User: The target is a muramidase from Synechococcales.

Target sequence: MVLSAGAKQPLQNAEAPAEQAEQSATSSRATLSSGKEGGRYELTPERRALLNTIRYAEGTWKDGEDKGYRIMYGGGQFQDLSRHPERVIVKRYTSAAAGAYQFLPKTWKGVAKELKLSSFEPRHQDQAALHLVERRGALKEIDRKGLTRNAMAKLAPEWASFPTWTGRSAYGQPVKSPQDLASFYSSNLRQLRNQLGA

Starting binder sequence: MRRKYTKEEKDDIIEDLAKALKNGKVEIDMPDEEIKRIYRKAETQSDEIILYILLAKAAKNKKEVKKYLKKLKKVL

Predicted structure:
Amino acid sequence: MVLSAGAKQPLQNAEAPAEQAEQSATSSRATLSSGKEGGRYELTPERRALLNTIRYAEGTWKDGEDKGYRIMYGGGQFQDLSRHPERVIVKRYTSAAAGAYQFLPKTWKGVAKELKLSSFEPRHQDQAALHLVERRGALKEIDRKGLTRNAMAKLAPEWASFPTWTGRSAYGQPVKSPQDLASFYSSNLRQLRNQLGA
Amino acid sequence: MRRKYTKEEKDDIIEDLAKALKNGKVEIDMPDEEIKRIYRKAETQSDEIILYILLAKAAKNKKEVKKYLKKLKKVL
């Protein structure tokens, strides 16, 4: 874990931005990627709904638009998808998180090396995120049962916006409630399944 | 409240920040009044961290960058 994403935040408060722009779980642009084309992990509807839910929790959903793959911590965008931007943004927290799943540079470097990902393009970001989900032991559970409360707790160390079993962040940062995440996941999964059956 | 970092975490943070500073990839995205407050009186661990990043970014030479990163490591 790097400084770029710490729970080092004291009570600088925050009138608590009660919310980050709420986004609908359904979107006309919520399409499946070419899951067979490029990676270790097939992009099933269940896995895509999980990825979309992570984006929602991390503030990169942007109504399913691909610009969410170009977001740095703090909301700024970058254009070059050939590599992780590695820009450190100093705000209330200090972080170099970037992309749809807010990868830290060191996390990205490790996963990209392991999976031999040659760019930071959306399909590679999706593969890296699913790899992290698998390493946390949640992927098979997602495949069988979807985004369960147990899966949320397993993923909380990877994404600070996911709740631990106590309902708090693993890193003392704002989290989405389990109910909010489950609702988004279920609604998004229904939309994806309808798109396949249409 | 002060968060504890492991030795490995501290080393990683300093390494990543040093690289970003060298490459001109550290951006301060804070209101000027908050920056002034931190220079005037850094009260918390978070304030101290930001202060030493600000000082390292404004440093005139590599020796001063190294000095402020060393101070940063001490407050982690």

Expert: All structures here, and every verdict on whether a mutation helps, harms or preserves binding, are computed rather than measured.

User: What happens with glutamate in place of the binder's Lys25 and methionine in place of its Glu27?

Expert: This mutant scores below the start, which remains the working design. In the binder's loop, Glu25 forms a salt bridge with target Arg87 but lacks lysine's hydrogen bond to the backbone of target Pro85. On the adjoining strand, Met27 keeps the backbone pairing with target Val88 and Val90 and adds contact with Arg87. The binder also moves, and neither mutation can be blamed alone.

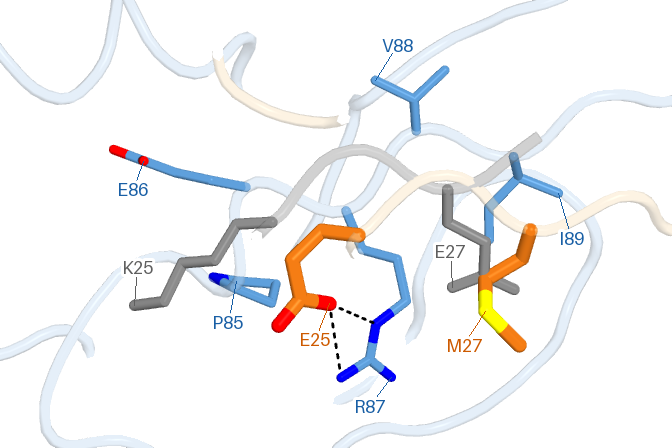
Glutamate in place of Lys25 and methionine in place of Glu27 near target Pro85 to Ile89, with old side chains gray, new ones orange and target residues blue. These views use one predicted model apiece and draw its polar contacts as dashes; only those that persist from model to model count as bonds in the text.

User: What about glutamine in place of both Lys19 and Ile50?

Expert: The pair is predicted to be tolerated, without displacing the working design. In the first helix, Gln19 gives up a salt bridge to target Glu86. In the third, Gln50 trades nonpolar contact with target Val90 for hydrogen bonds to the target's Thr94 and the backbone of its Lys91 and Arg92. Gains and losses may cancel.

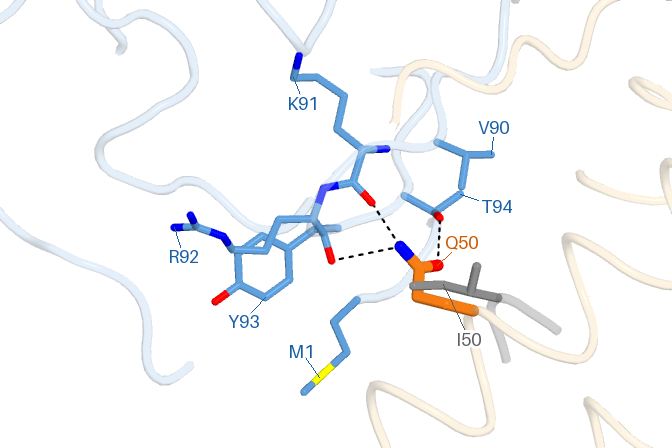
Glutamine in place of Ile50, with target Val90 to Thr94.

User: And phenylalanine in place of Ile49?

Expert: The predicted effect is positive, and Phe49 enters the working design. This third-helix position switches from target Leu3 to Thr94 as the binder repositions. Binder Ile13 leaves target Val2 and Leu3, while binder Tyr5 and Asp16 reach target Gln9 and Pro105, respectively. The larger ring may favor a better seat against the Thr94 loop.

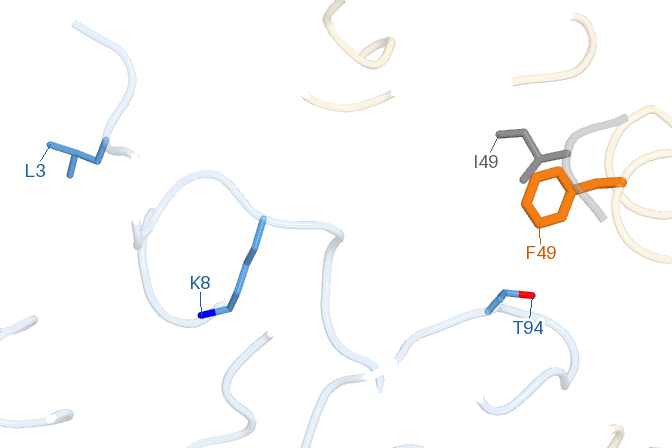
Phenylalanine in place of Ile49, with target Leu3, Lys8 and Thr94.

User: How does threonine in place of Ile28 fare?

Expert: It is predicted to be severely damaging, so isoleucine stays. This strand residue still touches target Val90 and even adds a hydrogen bond to its backbone. However, neighboring binder Asp29 loses its backbone pairing with Val90 and its contact with target Lys91. The new hydroxyl may compete with the pairing between the chains.

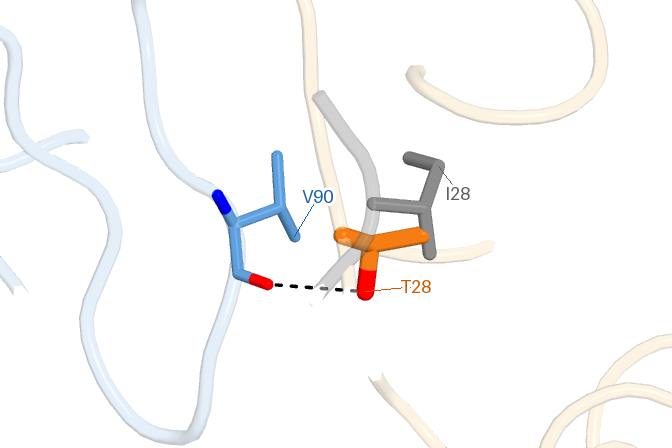
Threonine in place of Ile28, with target Val90.

User: What of histidine in place of Met1 with phenylalanine in place of Lys25?

Expert: The predicted effect is negative, and neither is kept. His1 loses a faint contact with target Gly172. Phe25 retains backbone pairing with target Val88, but rests against the target's Glu86 instead of Arg87 and lacks the hydrogen bond to Pro85. Binder Leu17 also leaves Val88. Glutamate at position 25 lost the same hydrogen bond, suggesting that it matters, though neither mutant isolates it.

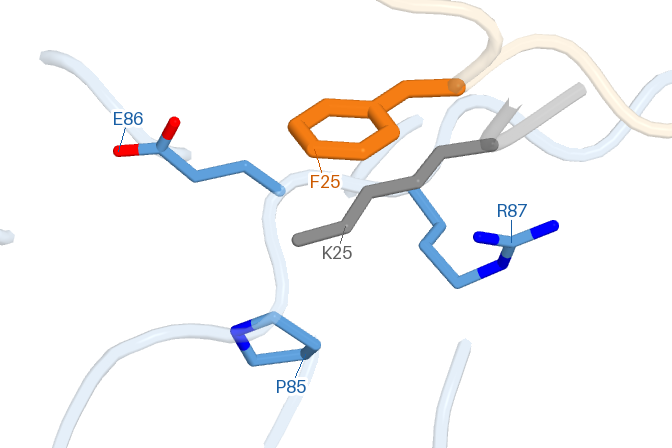
Phenylalanine in place of Lys25, with target Pro85, Glu86 and Arg87.

User: Suppose there is valine in place of Ile53 and isoleucine in place of Leu54?

Expert: This mutant scores above the working design and replaces it. Both residues lie in the third helix, where Val53 touches target Val90 as isoleucine did, and position 54 has no lasting target contact either way. Some contacts elsewhere disappear, including binder Lys19's salt bridge to target Glu86. The contacts do not explain the gain.

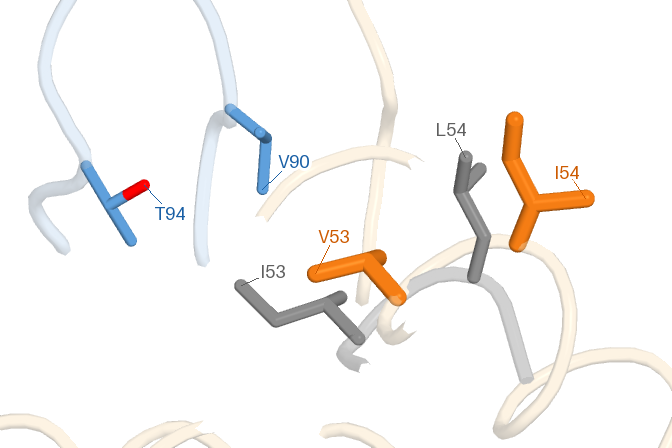
Valine in place of Ile53 and isoleucine in place of Leu54, with target Val90 and Thr94.

User: What does leucine in place of Met30 do?

Expert: It scores about level with the working design, which keeps methionine. This loop position exchanges a glancing contact with target Val90 for contact with Lys91, while binder Val53 loses touch with Val90. That looks like an even trade between similarly sized nonpolar residues.

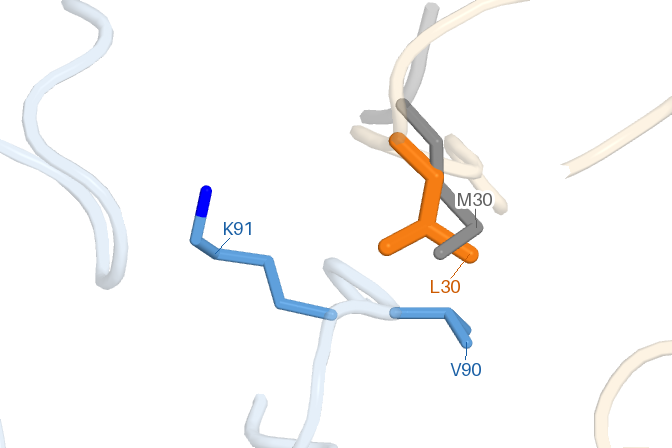
Leucine in place of Met30, with target Val90 and Lys91.

User: How about lysine in place of Arg2, phenylalanine in place of Asp16 and arginine in place of Ile50?

Expert: The combination is predicted to be advantageous, and all three are carried forward. In the first helix, Asp16 touched only target Pro105, whereas Phe16 lies against the target's Glu86, Val88, Ala96 and Pro105, a largely nonpolar patch that plausibly suits a ring. Where Ile50 only grazed the target, Arg50 leans on Val90 and hydrogen-bonds to the Lys91 backbone. Binder position 2 leaves target Tyr93 and just brushes Tyr171. The binder resettles, bringing its Ile28 and Met30 against target Val90. No single mutation can take the credit.

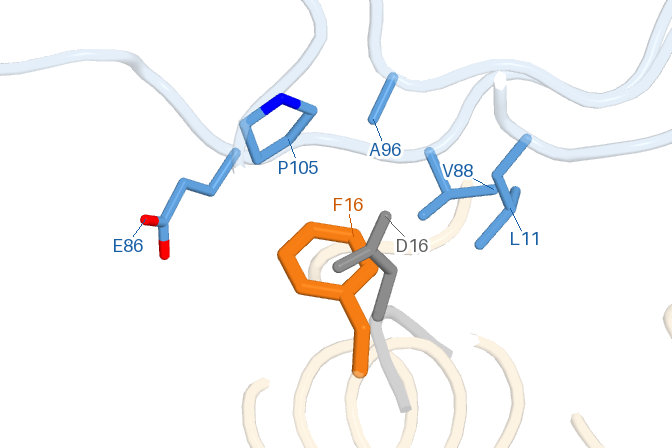
Phenylalanine in place of Asp16, with target Glu86, Val88, Ala96 and Pro105.

User: And tryptophan in place of Met30?

Expert: Tryptophan is predicted to be damaging and is not adopted. Methionine lies against target Val90 and Lys91, whereas tryptophan meets Lys91 and Arg92, with the binder displaced. Although binder Arg50 gains a hydrogen bond to the target's Arg92 backbone, the bulky indole may fit poorly beside Val90.

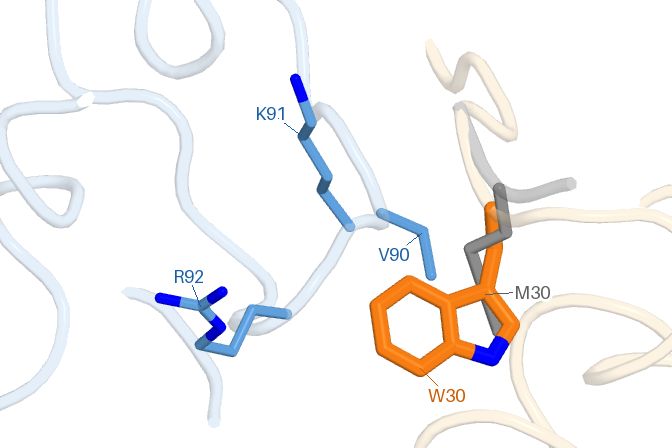
Tryptophan in place of Met30, with target Val90, Lys91 and Arg92.

User: What comes of lysine in place of Glu27 plus threonine in place of Ser46?

Expert: The predicted effect is neutral, so the working design stands. Lys27 forfeits the salt bridge to target Arg87 but preserves backbone pairing and contact with target Ile89. The binder adjusts, its Thr46 meeting target Tyr93 and its Arg50 engaging target Arg92. The salt bridge may be dispensable, or these gains may offset it.

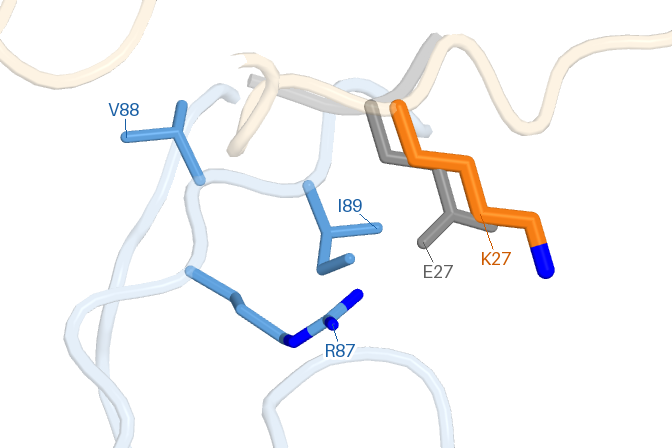
Lysine in place of Glu27, with target Arg87, Val88 and Ile89.

User: How does valine in place of Ile28 compare?

Expert: It is predicted to be tolerated, though Ile28 is retained. The shorter side chain only skims target Val90, and the binder's placement changes. Since valine resembles threonine in shape, the earlier penalty probably reflects polarity more than size, although the surrounding design has changed since.

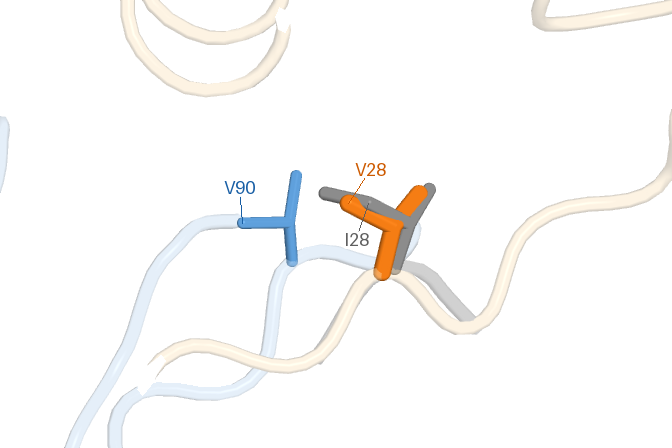
Valine in place of Ile28, with target Val90.

User: What about asparagine in place of Met1?

Expert: This mutant scores about the same and is set aside. Neither residue holds a stable target contact from the binder's tip, which probably explains the indifference.

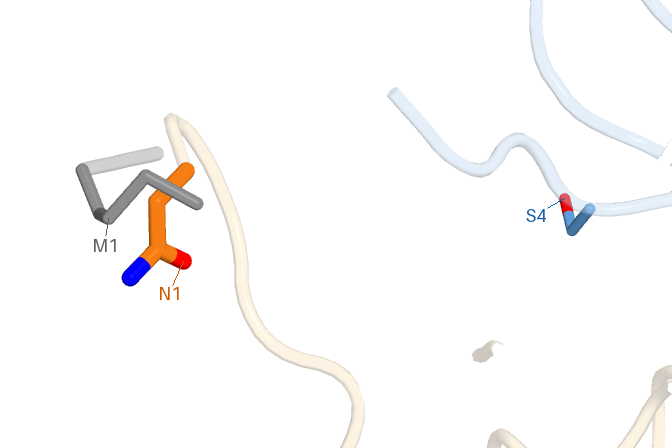
Asparagine in place of Met1, with target Ser4.

User: And arginine in place of Tyr5 with asparagine in place of Val26?

Expert: The predicted effect is strongly negative, leaving the working design as it is. The mutant cannot be placed reliably on the target, so its contacts are unknown. Beforehand, loop residue Tyr5 had no persistent target contact, while strand residue Val26 sat against target Val88. A polar asparagine could unsettle that strand, but Arg5 may contribute too.

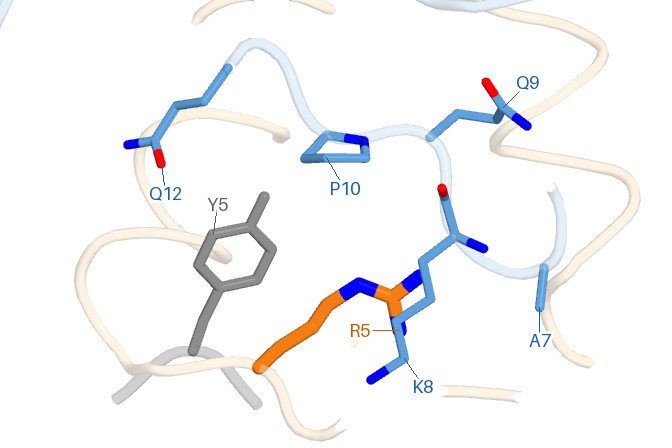
Arginine in place of Tyr5, with the mutant laid onto the working design's pose near target Ala7 to Pro10 and Gln12.

User: What does phenylalanine in place of Ser46 give?

Expert: The ring is predicted to be tolerated, and serine stays. At this third-helix site, serine grazes target Arg92, while phenylalanine contacts target Tyr93 and binder Arg50 gains contact with Arg92. As in the Thr46 mutant, reaching Tyr93 brings no evident benefit.

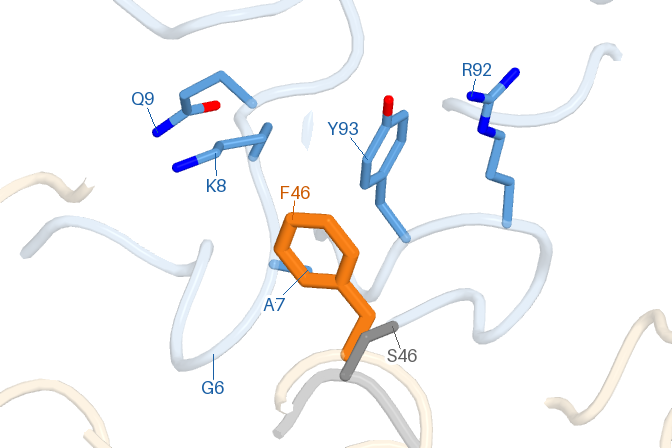
Phenylalanine in place of Ser46, with target Gly6 to Gln9, Arg92 and Tyr93.

User: What happens with threonine in place of Lys2, isoleucine in place of Lys25 and tyrosine in place of Asp29?

Expert: This mutant scores far below the working design and is dropped. The binder sits differently, and none of the new residues keeps a target contact. Gone are Lys25's hydrogen bonds to target Pro85 and Val88, along with Asp29's pairing with target Val90 and salt bridge to Lys91. Altering both ends of the binder's strand may release it, though the mutations' separate effects are unknown.

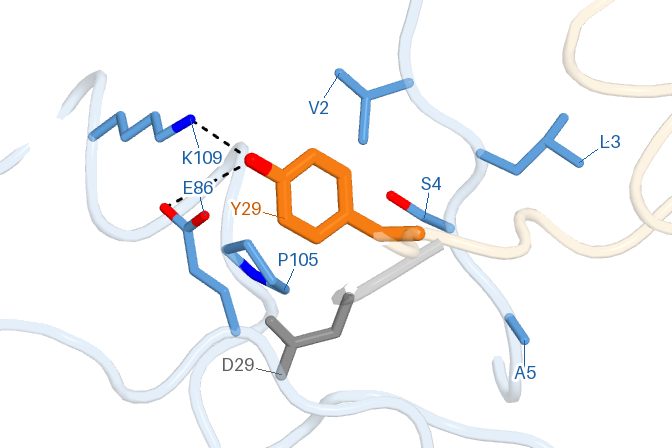
Tyrosine in place of Asp29, with the old binder laid onto the new pose near target Val2 to Ala5, Glu86, Pro105 and Lys109.

User: Which design comes out best?

Expert: The working design carrying Lys2, Phe16, Phe49, Arg50, Val53 and Ile54 scores far above the start, with a confidently predicted interface.

Its sequence: MKRKYTKEEKDDIIEFLAKALKNGKVEIDMPDEEIKRIYRKAETQSDEFRLYVILAKAAKNKKEVKKYLKKLKKVL

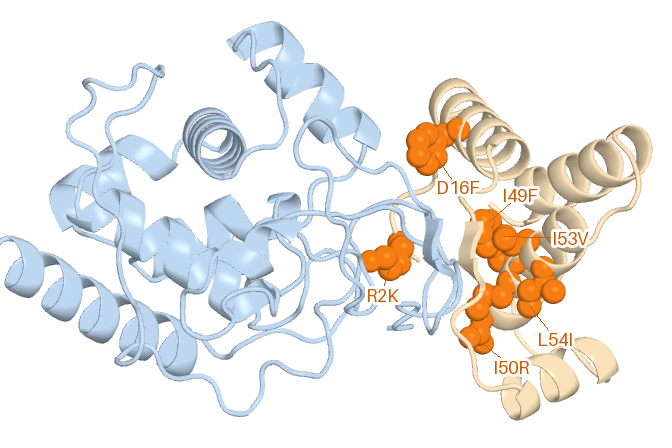
The whole final complex, with the target pale blue, the binder pale orange and side chains that differ from the start as orange spheres.

User: What does this target want from a binder?

Expert: The predictions favor a strand that pairs with target Val88 and Val90 through the backbone of binder positions 25, 27 and 29. At its ends, they favor Lys25 reaching target Pro85 and Asp29 facing target Lys91, while the side chain at 27 seems freer to vary.

Nonpolar contacts surround this pairing, with binder Leu17 and Val26 against target Val88, and binder Ile28, Met30 and Val53 against target Val90. Phenylalanine is favored at 49, beside target Thr94. Binder Phe16 over the target's Ala96 and Pro105, and Arg50 reaching the target's Lys91 backbone, are supported as part of a combination.

The predictions argue against threonine at 28 and tryptophan at 30 and, less directly, against a polar residue at 26 or replacing Lys25 and Asp29. They favor keeping the strand pairing intact over adding hydrogen bonds at its expense.